Designing a minibinder against a Bacillus phage-related protein

The target, a phage-related protein from Bacillus or possibly one domain of it: MIKIELINAKGEKETHTQSFINTRKFRSVLEFAAKVEDESNPLSELEQLDEMIMLVANLFDTDAVTFDTILDGVEGSKIAEVLQEIIGDVVGQKETQVQKEENRTELKKTVAKKKK

The starting binder, 63 residues long: QNKKILKRLKRIKLKLMIIIIRFRIRMYKRKAKKGKKGAKKELEALEEELEELEEELEEAEAQ

A model of the two together, with the target as the first chain:
């Protein structure tokens, strides 16, 4: 589950959550990582920031979380920390999912051996 | 198979965190230039964190 806290146009705090990160959303994370690794086309500081904001907006299904609402609703002094937390959580959730799949596979092998 | 996937995810996470911490370092360098209190101490902490992340990434890529 990832969360983002936005300040809306009325000045009120809104908290949005996204529990399910599908393959298309995770692919967006991998595409950004590949862009950053591409030394032949280095991104400027502004391009990196904009790409990360677009990436995070795309992780949420709700229309309330967009490039513009993140840009308007997160303090400029905190935007890098917010992006770090969300992007780190997305990769961490995938690591946990892959580890759980490995654990279930090992358990199935143990059960199958006992029944033979 | 899943161990290869976990290693790849670790490298990706480290690379992304390094990019973001470099953003934070640039922000705090500007604050320290302006003489903001506590900015230099926070900058030193961020630079140490960056070194740790870069060492972790180097180890992960050596795998």
């Amino acid at each position: 589950m990832i969360k983002i806290e936005l300040i809306n146009a009325k000045g009120e705090k809104e908290t949005h959550t996204q529990s399910f990160i599908n393959t298309r959303k995770f692919r967006s994370v991998l595409e950004f990582a590949a862009k950053v690794e591409d030394e032949s086309n280095p991104l400027s500081e502004l391009e990196q920031l904009d790409e990360m904001i677009m990436l995070v907006a795309n992780l949420f299904d709700t229309d309330a979380v967009t490039f513009d609402t993140i840009l308007d609703g997160v303090e400029g002094s905190k935007i890098a920390e917010v992006l770090q937390e969300i992007i780190g959580d997305v990769v961490g959730q995938k690591e946990t999912q892959v580890q759980k799949e490995e654990n279930r596979t090992e358990l199935k092998k143990t059960v199958a051996k006992k029944k033979k | 198979q899943n161990k290869k996937i976990l290693k790849r995810l670790k490298r990706i996470k480290l690379k992304l965190m390094i990019i973001i911490i470099r953003f934070r370092i640039r922000m705090y360098k500007r604050k320290a230039k302006k003489g903001k209190k506590g900015a230099k101490k926070e900058l030193e902490a961020l630079e140490e964190e960056l070194e740790e992340l870069e060492e972790e990434l180097e180890e992960a890529e050596a795998q």

The site is mostly helical. Its nonpolar core includes target F26, F32, A33, V36, L49, M52, I87 and V91. One end offers target E95, V98 and E102, the other offers E45 and the loop residues G76 and S77, and E37, E81 and Q84 lie along the sides. The binder lays its first helix across this surface. All structures and effects described here are computed, with each design judged at its modelled interface, and none is measured. Mutations always refer to the binder, and each round is compared with the running best, initially the starting design.

1. What happens with L6K and F23Y? Predicted binding is reduced, and the starting design stays. Binder L6 lies against target E95, V98 and Q99, and F23 against target E45, Q48, L49 and M52. The variant cannot be placed reliably, so its contacts are unknown. Both mutations add polarity beside nonpolar target side chains, and either could be responsible.

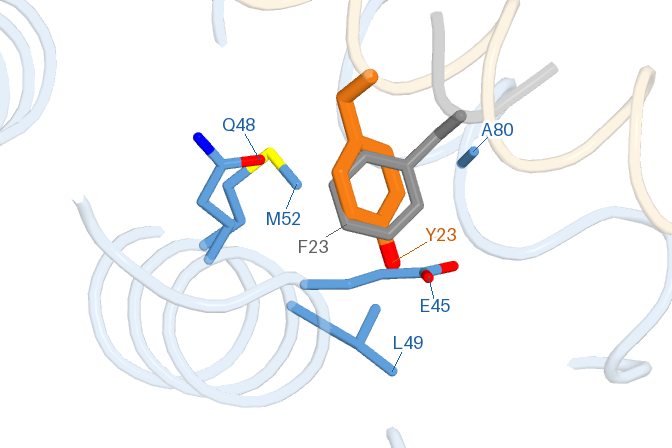
F23Y is shown with the old side chain in gray, the new one in orange, and target E45, Q48, L49, M52 and A80 in blue. Throughout, dashed lines are the polar contacts of just the one model drawn; some don't hold up in repeat predictions, and the text doesn't count them.

2. How do K13P and K15Q fare? They are predicted to diminish binding and are dropped. Binder K13 touches target V91 and forms a salt bridge with E95, while K15 forms one with target E37. No dependable model of the new complex emerges, but neither replacement can supply the positive charge, and proline is also likely to distort the helix.

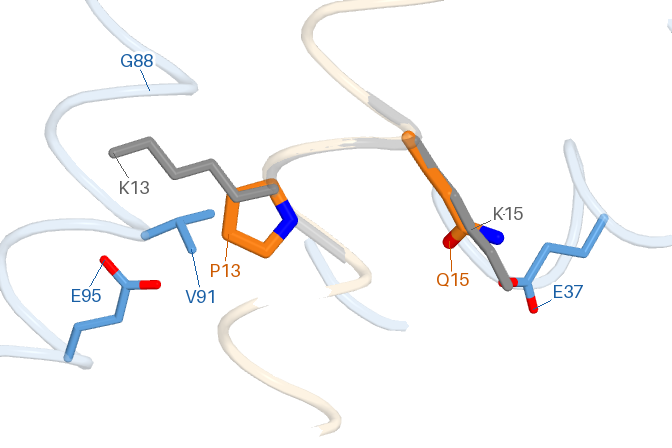
K13P and K15Q are shown near target E37, G88, V91 and E95, with the variant laid onto the earlier design's pose.

3. What is the effect of I5E and F23I? Predicted binding is improved, and both enter the running best. Binder E5 touches target V98 just as isoleucine does. I23 keeps the contact with target E45 but gives up those with Q48, L49 and M52. The contacts do not explain the gain, and neither mutation can be credited alone.

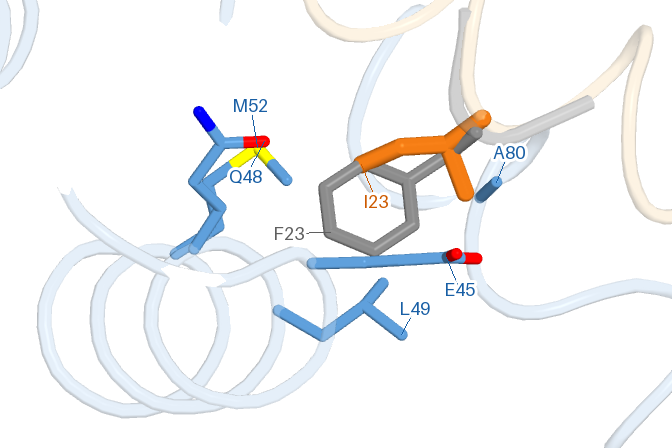
F23I is shown beside target E45, Q48, L49, M52 and A80.

4. What follows from N2Q and M17L? The pair is predicted to be damaging and is discarded. Binder Q2 keeps target V98 and E102, adds E101, and hydrogen-bonds to the E102 backbone. However, where M17 reaches target Q84, I87 and G88, L17 meets only Q84. Losing the reach of the long, flexible methionine may outweigh the additions at position 2.

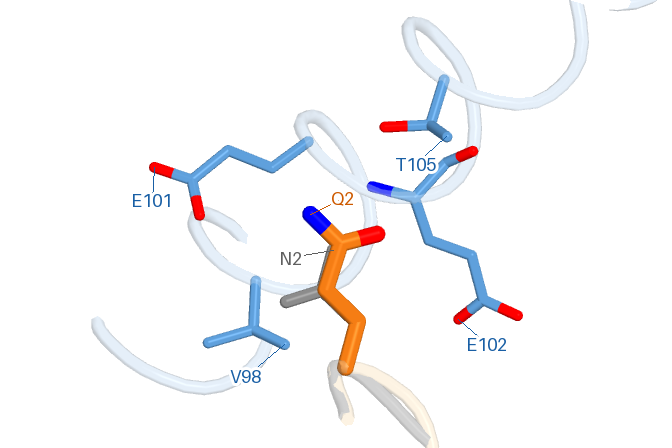
N2Q is shown beside target V98, E101, E102 and T105.

5. How does the design respond to I20V and M27Y? Predicted binding is essentially unchanged, so neither is adopted. The shorter binder V20 keeps target A80 and Q84 but trades M52 for E81, and Y27 only grazes target S77, which methionine rests against. Elsewhere, binder L16 loses target F32 and A33, while I12 gains A33 and L9 gains V91. These shifts may roughly cancel.

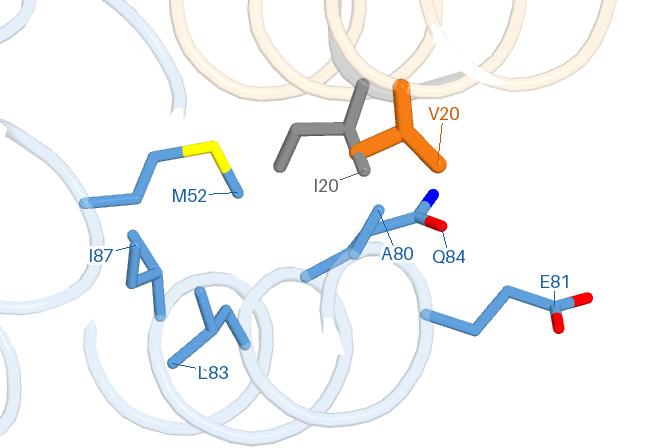
I20V is shown among target M52, A80, E81, L83, Q84 and I87.

6. What do L6G and R26S do? They are predicted to diminish binding, and the running best stands. Binder L6 sits against target E95 and V98, which glycine, lacking a side chain, hardly reaches. R26 forms a salt bridge with target E45, whereas S26 offers only a hydrogen bond. Both losses could matter, as could the poor helix-forming tendency of glycine.

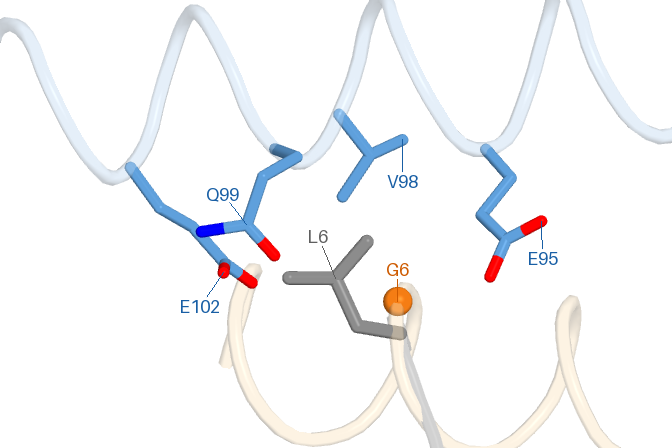
L6G is shown beside target E95, V98, Q99 and E102.

7. What comes of K13E and I20L? Predicted binding is reduced, and the variant is set aside. Binder E13 still touches target V91, but the salt bridge to target E95 gives way to neighboring negative charges. L20 keeps target M52, A80 and Q84 and adds L83. Since position 20 loses nothing, the charge reversal is the likelier cause.

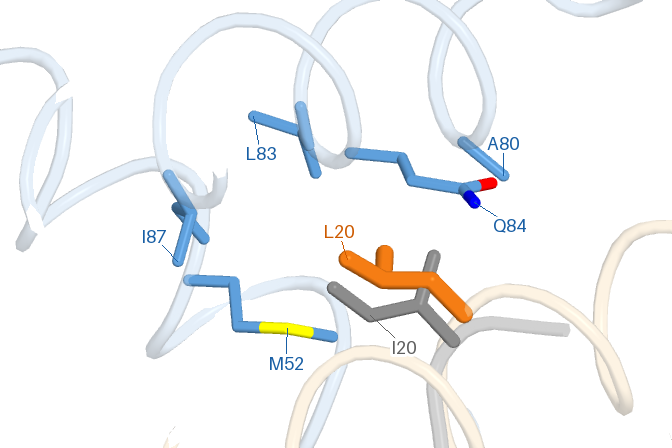
I20L is shown among target M52, A80, L83, Q84 and I87.

8. What about I20L with Y28W? This pair is predicted to boost binding, and both are carried forward. Binder L20 again adds target L83, while neither residue at position 28 holds a consistent target contact. Binder R11 also gains a salt bridge to target E37, and I21 meets target Q84. Round 7 shares both the parent design and I20L, which strengthens the case against K13E. Leucine appears to suit its nonpolar pocket, though W28 could contribute indirectly.

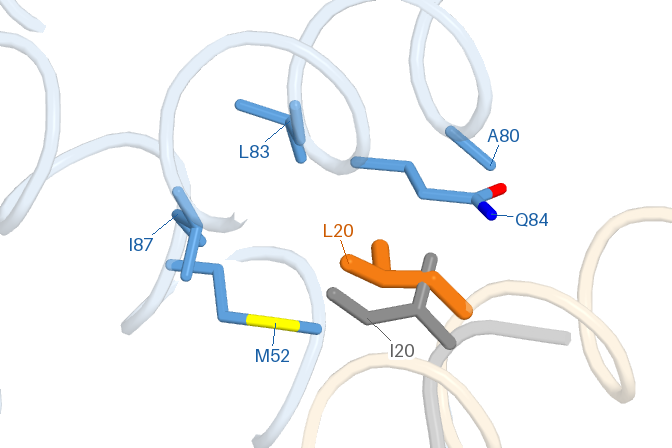
I20L is shown with target M52, A80, L83, Q84 and I87 around it.

9. How do L6E and I12F affect the design? Predicted binding is sharply reduced, and neither is kept. Binder L6 contacts target E95, V98 and Q99, and I12 contacts target A33. The variant's placement is too uncertain to interpret. Plausibly, E6 is repelled by target E95, or the ring of F12 needs more room than isoleucine.

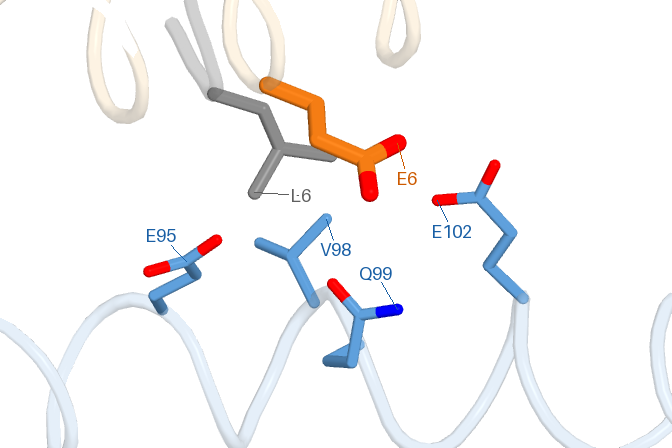
L6E is shown beside target E95, V98, Q99 and E102.

10. What results from E5K, L6A and E49R? Together they are predicted to be very damaging, so all are dropped. Binder E5 and L6 both lean on target V98, while E49, on the second helix, only brushes target Q84. No trustworthy arrangement is found for the variant. Every replacement of L6 has accompanied a loss, suggesting that its nonpolar bulk matters, although it is never changed alone.

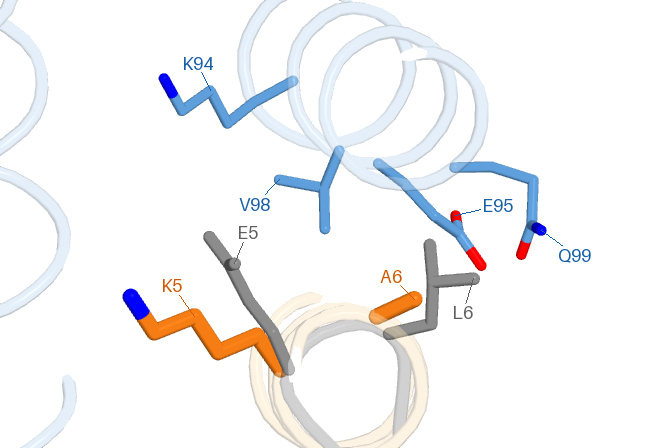
L6A and E5K are shown near target K94, E95, V98 and Q99.

11. Where do L9E and R24A lead? They are predicted to diminish binding greatly and are not retained. Binder L9 nestles against target F26, K94 and E95, while R24 touches target A80 and E81 and hydrogen-bonds to Q84. The new complex is not modelled with confidence. Burying a carboxylate between an aromatic ring and another acid is probably costly, and alanine cannot make the hydrogen bond.

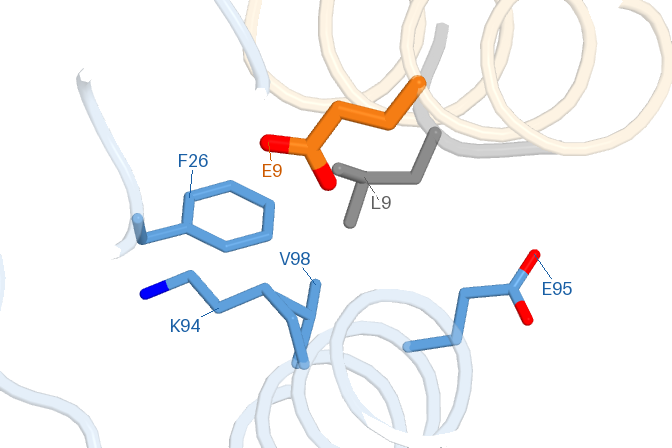
L9E is shown near target F26, K94, E95 and V98, with the variant laid onto the earlier design's pose.

12. What happens with N2H and M27Y? The combination is predicted to be advantageous and becomes the running best. Binder H2 gives up a hydrogen bond to target E102 but spans V98, E101 and E102. Y27 settles against target G76 and S77, where methionine here only skims G76. The salt bridge from binder R11 to target E37 disappears. Rings may cover these ends of the site better, but M27Y brings no net gain in round 5, so any benefit probably depends on context.

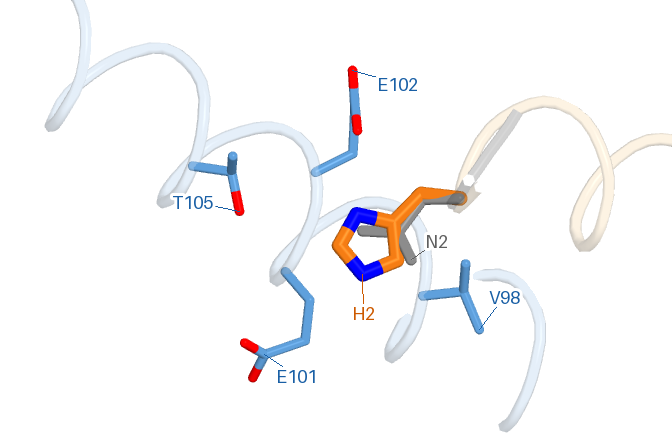
N2H is shown beside target V98, E101, E102 and T105.

13. How do I12V and I19S turn out? Predicted binding is greatly reduced, and both are discarded. Binder V12 keeps target A33 and adds L30. I19 lies against target V36 and Q48, whereas S19 only hydrogen-bonds to Q48. The salt bridge from binder K13 to target E95 also vanishes, as does the contact of I23 with target A80. Uncovering the nonpolar V36 may be part of the cost.

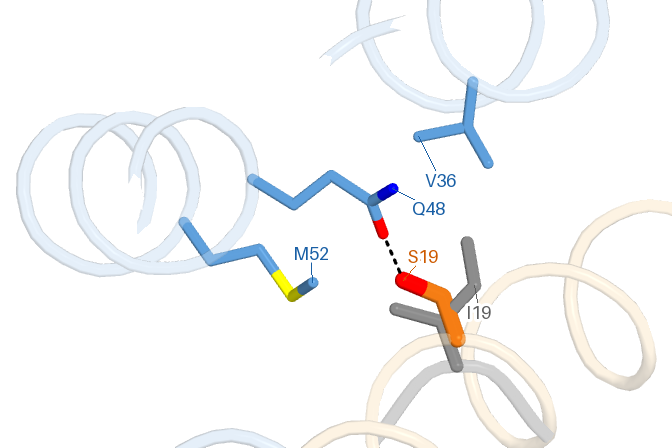
I19S is shown beside target V36, Q48 and M52.

14. What is the effect of R11K, R24N and L53F? They are predicted to boost binding, and all are carried forward. Binder positions 11 and 53 have no lasting target contact before or after. N24 keeps target A80 but loses arginine's salt bridge to E81 and hydrogen bond to Q84. Meanwhile, binder L16 gains target A33, I23 gains L49, and Y27 hydrogen-bonds to the target S77 backbone, though L6, M17 and L20 each lose some contact. The helix may seat better, but no mutation is isolated. Arginine is evidently dispensable at 24 here, which points toward L9E in round 11.

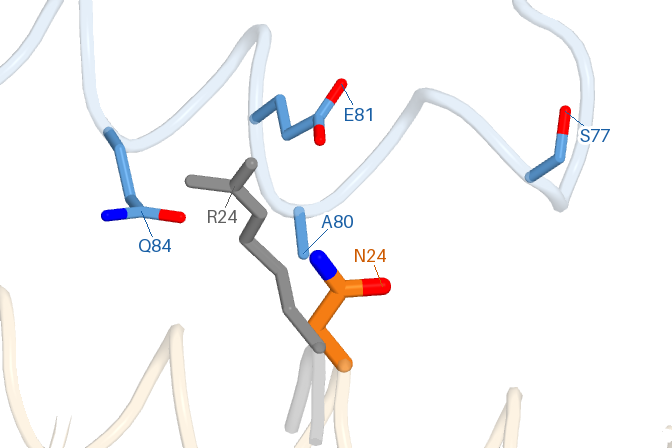
R24N is shown beside target S77, A80, E81 and Q84.

15. What do I19K and I23V do? Predicted binding is reduced severely, and the running best is unaltered. Binder I19 covers target V36 and Q48, and I23 reaches target L49. The variant has no reliable position on the target. Lysine would bring charge to a largely nonpolar patch, and valine may fall short of L49.

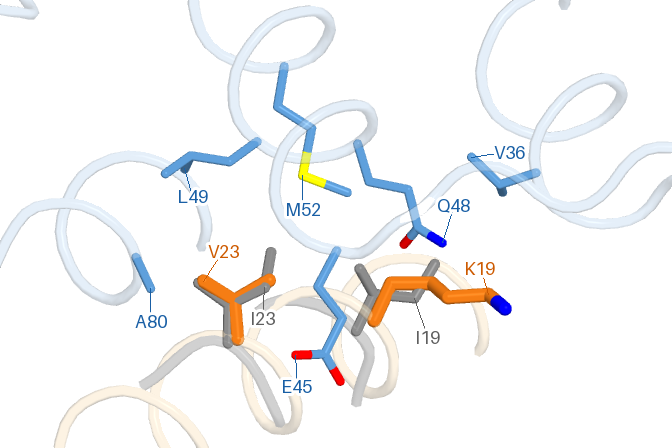
I19K and I23V are shown near target V36, E45, Q48, L49, M52 and A80.

16. What follows from L9D and L16F? The pair is predicted to be highly damaging and is dropped. Binder L9 meets target F26, K94 and E95, and L16 sits among target F32, A33 and I87. The prediction leaves the new contacts unresolved. As in round 11, an acid at position 9 is a likely mismatch, and phenylalanine may crowd the pocket at 16.

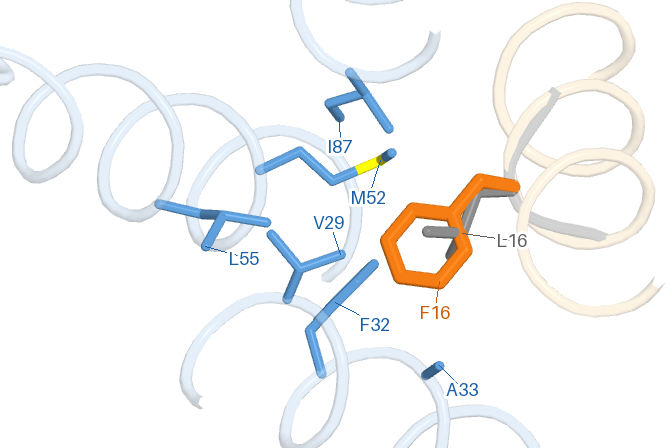
L16F is shown near target V29, F32, A33, M52, L55 and I87, with the variant laid onto the earlier design's pose.

17. How do K15I, I19L and Y27T fare? They are predicted to diminish binding markedly, and none is kept. Binder I15 touches target V36 and E37 but cannot form the salt bridge, and binder E61 ends up near the like-charged E37. L19 keeps target V36 and Q48 and adds F32 and M52. T27 scarcely reaches target S77, losing the backbone hydrogen bond and the G76 contact, and binder W28 also leaves S77. The added nonpolar contact apparently cannot offset these losses, though L19 may itself fit poorly.

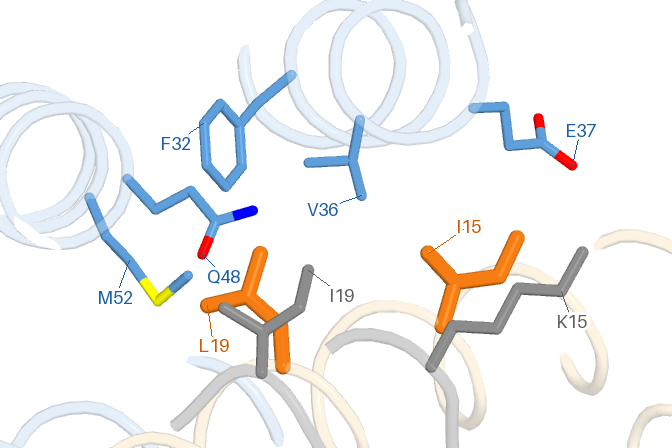
I19L and K15I are shown near target F32, V36, E37, Q48 and M52.

18. What comes of K10R and L16I? They are predicted to be tolerated, with little change, so the running best remains. Binder position 10 makes only glancing contact with target E95 either way. I16 keeps target F32 and I87 but loses A33, and the hold of binder Y27 and W28 on target S77 loosens. A similarly sized aliphatic residue seems acceptable at 16.

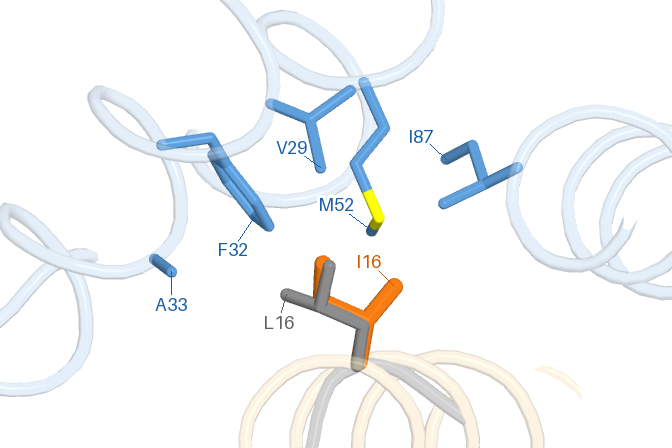
L16I is shown among target V29, F32, A33, M52 and I87.

The overall best is the design from round 14, carrying N2H, I5E, R11K, I20L, F23I, R24N, M27Y, Y28W and L53F. Its interface is modelled with confidence, and its predicted binding is greatly improved over the start.

Its sequence: QHKKELKRLKKIKLKLMIILIRINIRYWKRKAKKGKKGAKKELEALEEELEEFEEELEEAEAQ

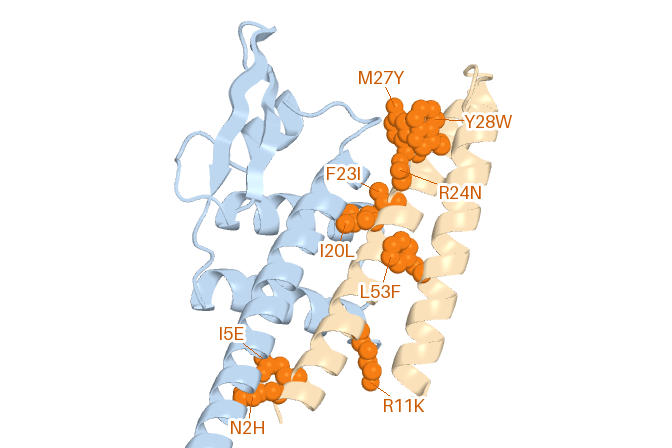
The whole final complex is shown with the target in pale blue, the binder in pale orange, and side chains that differ from the start as orange spheres.

Because mutations always come in groups, the preferences of individual positions are inferences. The predictions favor a helix with a continuous stripe of medium-sized nonpolar side chains. It runs from binder L6 on target V98 and L9 on F26, through I12 on A33, leucine or isoleucine at 16 on F32 and I87, and M17 on I87, to I19 on V36, L20 on M52 and L83, and I23 on L49. Alongside it, they favor positive charges, with binder K13, K15 and R26 pairing with target E95, E37 and E45. At the ends, the best design has rings: binder H2 near target V98 and E102, and Y27 and W28 at the target loop around S77.

The predictions disfavor charged or very small residues at binder position 6, acids at 9 and 13, proline within the helix, and serine or lysine at 19. Phenylalanine at 12 or 16 and tyrosine or valine at 23 also merit caution. Extra contacts alone do not ensure better predicted binding, particularly when the salt bridges at 13, 15 or 26 are given up.